Target, a plasmid stabilization protein from Pseudomonadota: MKVVFLKEAEADLHDLRTYFIQQFSNAAWLAHSRKLKQATLKLAKFPQIGSVPDEIAHLGLLQYRHFVIGQTRVIYEIQPDIIIHIVCDTRRNMRTLLTQRLLRA

Starting design, an 83-residue minibinder: MSKLSKEELEEYFDEALEIFEELADDEEYDKKLIEILQITDEELFYEKMARFVLEWAKKNPELKSKKYRRIVEISEKLVESAQ

Co-folded model of the target and the binder:
């Protein structure tokens, strides 16, 4: 199954890189990017490895799934390809962030 | 015969990332890495990574030094096997 990053999710990857380099190092960014890559390759083979987060299930947003790599959360949906909507810090309010992304689109 | 094992491909990826670390004073390198990271077809991912390494090897002769010779040779094999 194909995995597609939306433009906003691609921008999130650039922001993630900036964060890691500023807070840790370029080596930390590269190590994290390797883990992220392995996770997206697995997602392409097993699209339902993520789960519907409880905090957005109550909003009826059952099409969105997530998984976590370290402190990075990836929010995606299956349609018929896998669409990566958001790549964010796990401490971000997922309901607010997803709502903002839908209103801006 | 031209296919690398999963462990060999993961080692190649680690070594290619070290090249990015040592040469990534250039914003263009960072943008290319992020573009390649979005490729989810595994064969295409390794092909694009290998083509990027070879392209930068042509522009950066130090990549052909003793330190980087192995990664360049593997990249050549990956591009060949993608035919």
């Amino acid at each position: 199954m194909k995995v597609v990053f939306l433009k906003e999710a691609e921008a999130d990857l650039h922001d993630l890189r900036t964060y890691f380099i500023q807070q840790f190092s370029n080596a930390a960014w590269l190590a994290h990017s390797r883990k992220l890559k392995q996770a997206t390759l697995k997602l392409a083979k097993f699209p339902q490895i993520g789960s519907v987060p409880d905090e957005i299930a109550h909003l009826g947003l059952l099409q969105y799934r997530h998984f976590v790599i370290g402190q990075t959360r990836v929010i995606y949906e299956i349609q018929p390809d896998i669409i990566i909507h958001i790549v964010c810090d796990t401490r971000r309010n997922m309901r607010t962030l997803l709502t903002q992304r839908l209103l801006r689109a | 015969m031209s296919k690398l094992s999963k462990e060999e491909l993961e080692e190649y990826f680690d070594e290619a990332l070290e090249i990015f670390e040592e040469l990534a004073d250039d914003e263009e390198y960072d943008k290319k890495l992020i573009e390649i990271l979005q490729i989810t077809d595994e064969e295409l991912f390794y092909e694009k990574m290998a083509r990027f390494v070879l392209e930068w090897a042509k522009k950066n002769p130090e990549l052909k030094s003793k330190k980087y010779r192995r990664i360049v040779e593997i990249s050549e094999k990956l591009v060949e096997s993608a035919q």

The site is mostly helical, with a strand along one edge. The target offers hydrophobic side chains (Val3, Phe5, Leu13, Trp29, Leu30) among positively charged ones (Arg17, Arg34, Lys37). Initially, the binder's first helix lies against target Leu30, Arg34 and Lys37, while its second helix and the following loop run from target Arg17 across Leu13 and Trp29 to the strand.

All structures and binding changes here are computational predictions, and none has been checked by experiment. Each candidate is made from, and compared with, the best design so far, called the parent sequence.

## Candidate 1: E21V, L37Y

With E21V and L37Y, the design is expected to be a weaker binder. In the parent sequence, binder Glu21 on helix 1 rests on target Leu30, and binder Leu37 on helix 2 sits against target Trp29, Ser33 and Lys37. Tyrosine may fit poorly there, but the new binding geometry is uncertain and the two edits cannot be separated.

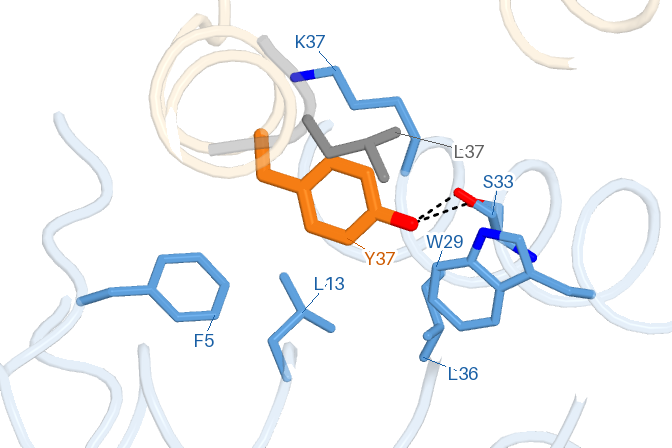
L37Y, with the old side chain in gray, the new one in orange, and target residues including Trp29, Ser33 and Lys37 in blue. Here and below, any dashes link polar atoms that lie close in one sampled model; the text goes by what most predictions agree on, which may be fewer bonds.

## Candidate 2: L37V, E42I

Pairing L37V with E42I is predicted to be strongly deleterious. Valine shortens the side chain that reaches target Trp29, Ser33 and Lys37, while binder Glu42 on helix 3 only grazes target Leu41 and Lys45 to begin with. That makes position 37 the likelier cause, though no reliable model of this complex is available to check.

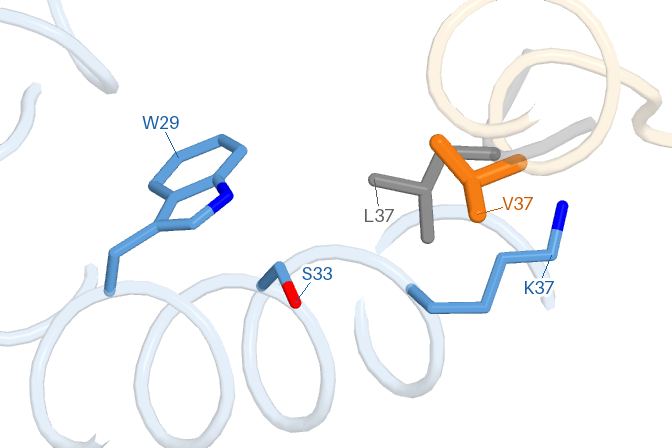
L37V overlaid on the parent's pose, beside target Trp29, Ser33 and Lys37.

## Candidate 3: D14E

D14E alone is predicted to be deleterious. Binder Asp14 on helix 1 lies against target Arg34 and forms a salt bridge with it. Glutamate keeps the charge and adds one methylene, so a negative charge is apparently not all that matters here. Where the longer side chain settles is unclear.

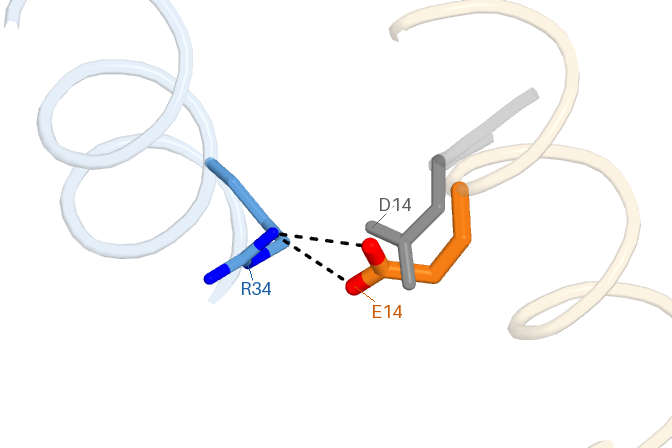
D14E next to target Arg34.

## Candidate 4: F13N, Q38M

F13N together with Q38M is expected to give a weaker binder. Binder Phe13 leans on target Arg34 and Lys37, whose long aliphatic stems suit an aromatic ring, and binder Gln38 meets target Phe5, Glu10 and Leu13. Asparagine gives up the ring and methionine gives up the amide. Either loss could matter, and the complex is too uncertain to say which.

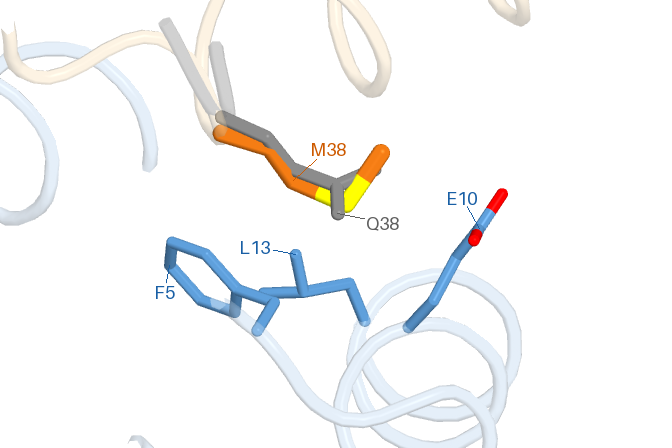
Q38M with target Phe5, Glu10 and Leu13.

## Candidate 5: L37K, Q38K

The candidate carrying L37K and Q38K is expected to be a much weaker binder. The original pair covers target Phe5, Leu13 and Trp29, next to target Lys37. No dependable pose emerges, but two new positive charges plausibly suit neither the hydrophobic surface nor the neighboring lysine.

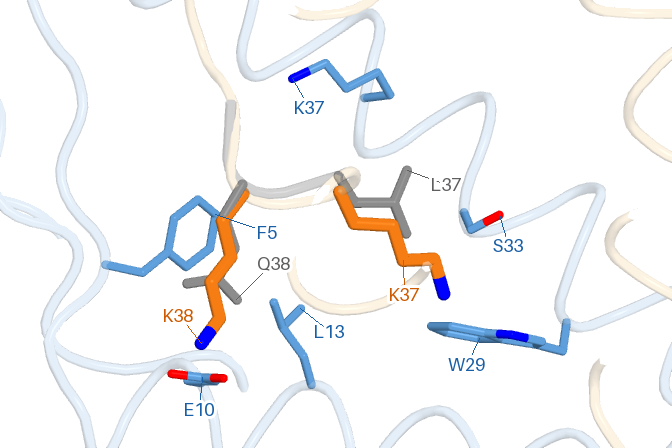
L37K and Q38K superimposed on the parent's pose, with target Phe5, Leu13, Trp29 and Lys37 among the residues drawn.

## Candidate 6: F13Y, D30V, I34E, I39R

Combining F13Y, D30V, I34E and I39R is predicted to be highly deleterious. Valine cannot keep binder Asp30's salt bridge to target Arg17, and glutamate puts a charge where binder Ile34 touches target Leu13 and His14. The new arginine replaces a loop residue whose backbone bonds to target Lys37, and tyrosine adds a hydroxyl to an interface ring. With four edits and an unresolved pose, none can be singled out.

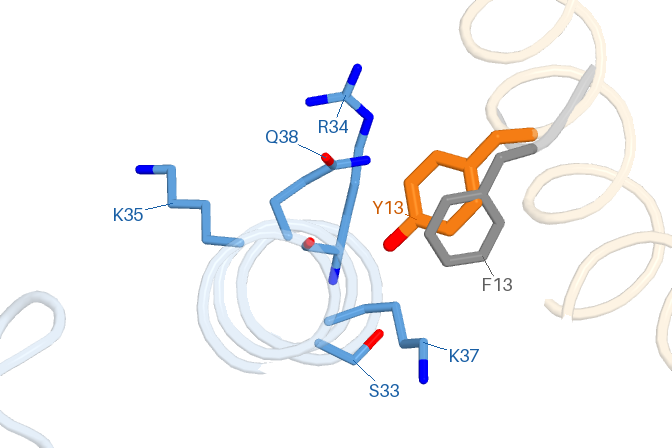
F13Y placed on the parent's pose, near target Ser33, Arg34, Lys35, Lys37 and Gln38.

## Candidate 7: L37V

By itself, L37V is predicted to be strongly deleterious, so it is enough to account for candidate 2. The pose is again uncertain. Valine is still hydrophobic, but it is shorter than leucine and its beta branch is less comfortable in a helix. The patch at target Trp29, Ser33 and Lys37 seems to need a particular shape.

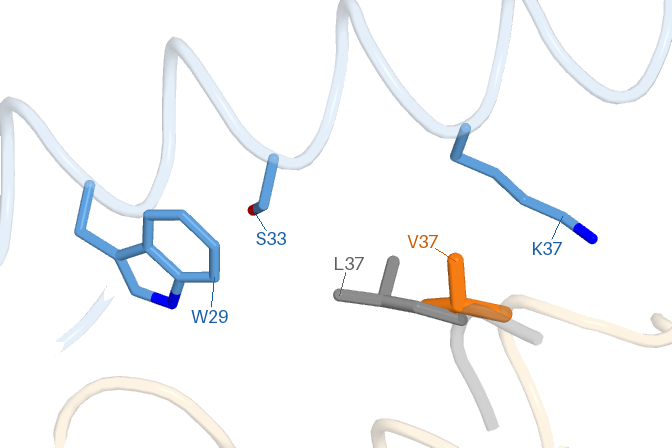
L37V facing target Trp29, Ser33 and Lys37.

## Candidate 8: L37W

L37W is expected to make a far weaker binder. The indole offers more hydrophobic surface than leucine, yet the candidate cannot be placed reliably on the target. Smaller, larger and charged replacements have all appeared in losing candidates, suggesting a close fit around binder Leu37. The starting design remains the parent sequence.

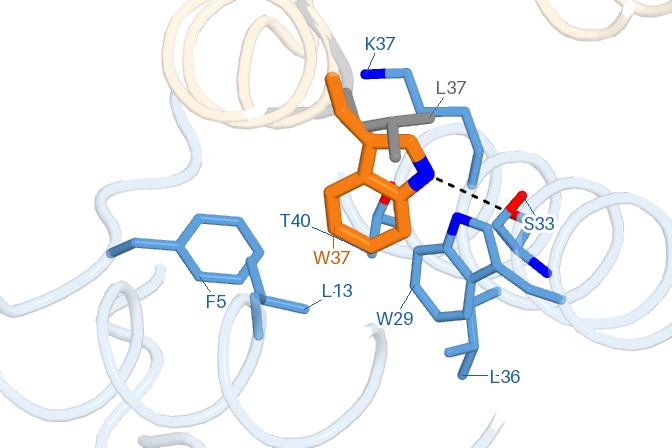
L37W among target residues including Phe5, Leu13, Trp29 and Leu36.

## Candidate 9: I36W

I36W is predicted to be strongly beneficial, and this candidate becomes the parent sequence. Binder Ile36 on helix 2 hardly reaches target Lys37, whereas Trp36 makes a backbone hydrogen bond to it, and the whole binder shifts.

Binder Glu10, Phe13 and Glu18 gain packing against target Arg34, Ser33 and Leu30, respectively. Binder Asp14 and Leu17 lose their packing on target Arg34, and binder Glu21 leaves target Leu30. A backbone bond does not require tryptophan, so the benefit may come from how the bulky side chain reseats the binder.

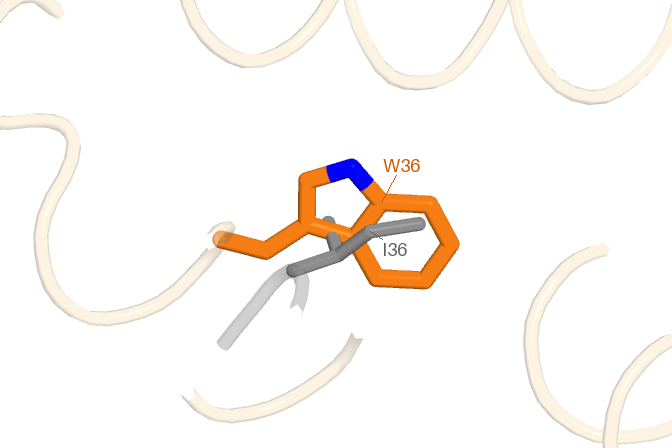
I36W, with no target residue near enough to be drawn.

## Candidate 10: E10F, F45P

E10F plus F45P is expected to yield a much weaker binder. Binder position 10 trades its salt bridge with target Arg34 for contact with target Leu41. Binder Phe45 rests on target Lys37, but Pro45 makes no stable contact and may disrupt helix 3. Binder Phe13 also loses its hold on target Ser33, Arg34 and Lys37, so the disturbance extends beyond the edited positions.

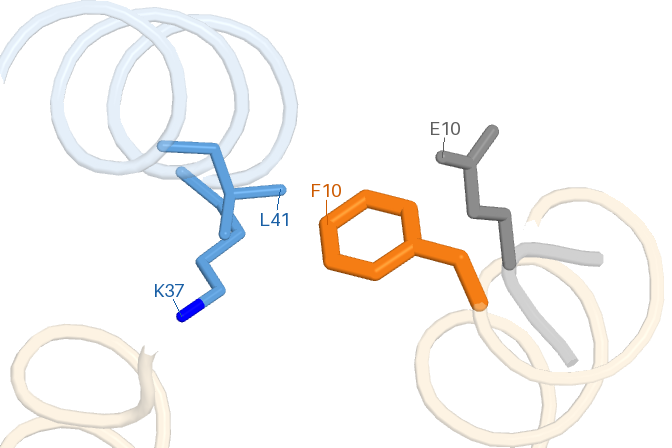
E10F with target Lys37 and Leu41, the parent binder overlaid on the new pose.

## Candidate 11: M1S, D14M

M1S with D14M is predicted to be beneficial, and both edits are carried forward. Binder position 1 has no lasting target contact before or after. At position 14, the salt bridge to target Arg34 gives way to methionine packing against target Leu30 and Arg34, and binder Lys6 gains a hydrogen bond to target Gln38. A flexible nonpolar chain may suit this leucine and arginine stem better than either acid, although D14M is not tested alone.

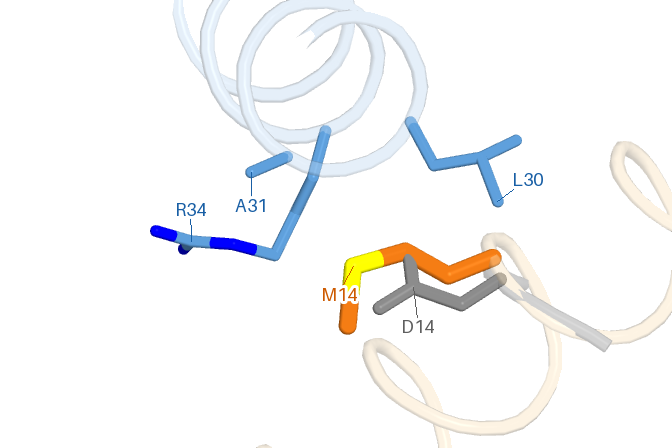
D14M beside target Leu30, Ala31 and Arg34.

## Candidate 12: I34V, F45L

With I34V and F45L, the design is expected to be a stronger binder and takes over as the parent sequence. Binder Val34 keeps isoleucine's contacts with target Phe5 and Glu10 but drops Leu13, while binder Leu45 still rests on target Lys37.

Target Leu13 also loses binder Leu33 and is picked up by binder Leu37, which regains a backbone hydrogen bond to target Lys37. Binder Glu10 adds contact with target Gln38. The two smaller side chains may let helix 2 settle differently.

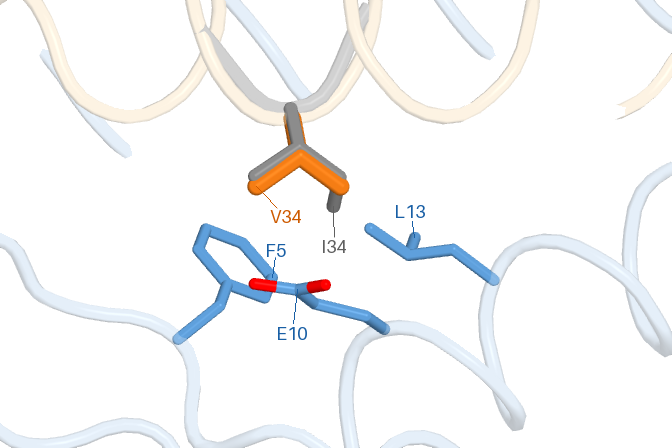
I34V against target Phe5, Glu10 and Leu13.

## Candidate 13: E18I

The single edit E18I is predicted to be deleterious and is dropped. Both glutamate and isoleucine at this helix 1 position touch target Leu30, and binder Leu17 now joins in. The contacts do not explain the result, but extra hydrophobic contact is evidently no guarantee of improvement.

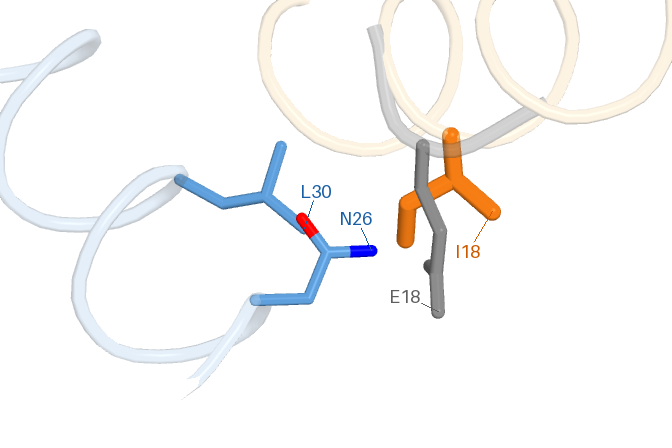
E18I near target Asn26 and Leu30.

## Candidate 14: E21L, K66E

E21L and K66E together are expected to produce a weaker binder, so the parent sequence stays. Binder Glu21, by now salt-bridged to target Arg17, becomes a leucine nestled against target Ile21, Asn26, Trp29 and Leu30. However, binder Phe13 loses target Ser33 and Arg34, and binder Glu10 loses target Gln38. Position 66 on helix 4 has no persistent target contact, though its charge reversal could act indirectly.

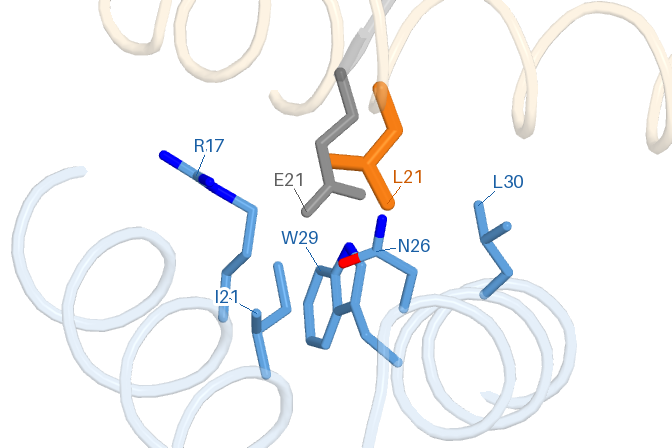
E21L with target Arg17, Ile21, Asn26, Trp29 and Leu30.

## Candidate 15: L17Q, E21L, E43D, S65G

The set L17Q, E21L, E43D and S65G is predicted to be beneficial, and all four enter the parent sequence. Binder Leu21 again exchanges the salt bridge for packing, here on target Ile21, Asn26 and Leu30. Binder position 17 only brushes the target either way, and positions 43 and 65 make no steady contact.

Elsewhere, binder Trp36 gains target Ser33 and Arg34, binder Leu33 recovers target Leu13, and binder Glu10 lets go of target Arg34 and Gln38. Since E21L appears in both a loss and a gain, the accompanying edits seem to tip the balance.

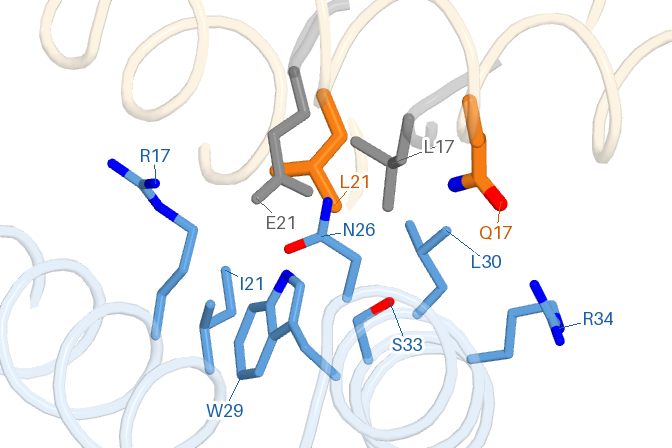
E21L and L17Q with target residues including Ile21, Asn26, Leu30 and Arg34.

## Candidate 16: E28D, S75A

E28D with S75A is predicted to be strongly deleterious, and neither is kept. Binder positions 28 (helix 2) and 75 (helix 4) lack stable target contacts before and after. Still, binder Leu33 loses target Leu13, binder Trp36 loses target Ser33, and binder Asp26 shifts its packing from target His14 to Arg17. Binder Glu10 and Met14 gain contacts with target Arg34 and Leu30, respectively. These mixed changes do not clearly explain so large a drop.

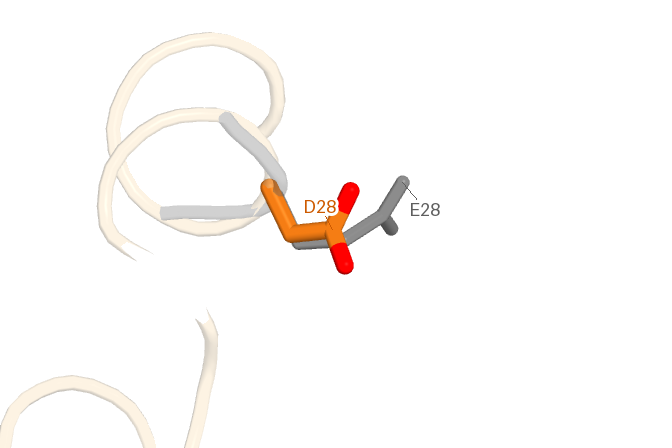
E28D, with no target residue within drawing range.

## The resulting design

Candidate 15 is the best overall and is expected to be a much stronger binder than the starting design. It carries M1S, D14M, L17Q, E21L, I34V, I36W, E43D, F45L and S65G, and its interface is modelled with confidence.

Final sequence: SSKLSKEELEEYFMEAQEIFLELADDEEYDKKLVEWLQITDEDLLYEKMARFVLEWAKKNPELKGKKYRRIVEISEKLVESAQ

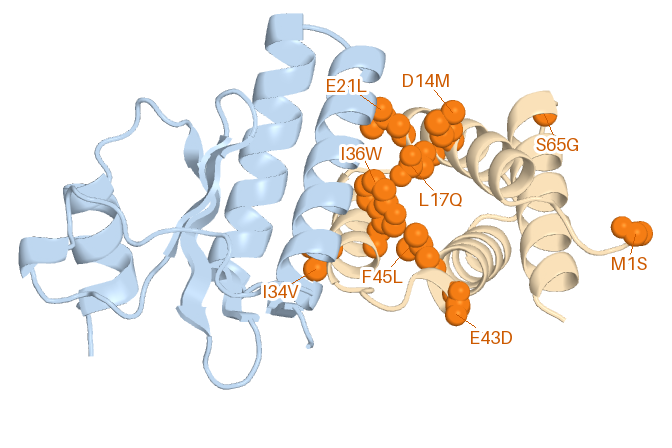
The final complex, with the target in pale blue, the binder in pale orange and the side chains that differ from the start as orange spheres.

## What this target wants

The predictions favor an interface centered on binder helix 2. Leucine suits position 37, where it finally contacts target Phe5, Leu13, Leu36 and Lys37. Tryptophan at 36, the only gain traced to a single edit, lies across target Ser33, Arg34 and Lys37. Binder Leu33 covers target Leu13 and Trp29.

Polar residues flank this core. Binder Asp26 and Asp30 form salt bridges with target Arg17, binder Tyr29 hydrogen-bonds to target Trp29, and binder Gln38 bonds to the backbone of target Phe5. On helix 1, the favored design has Met14 against target Arg34, Glu18 against target Leu30 and Leu21 against target Ile21. Modest aliphatic side chains work at binder positions 34 and 45, though these, like Met14 and Leu21, are supported only in combination.

The predictions argue against replacing binder Leu37 or putting isoleucine at 18. They also disfavor combinations that add charge over the hydrophobic center or put proline in helix 3. Even conservative edits off the interface, such as E28D with S75A, can carry a large predicted cost.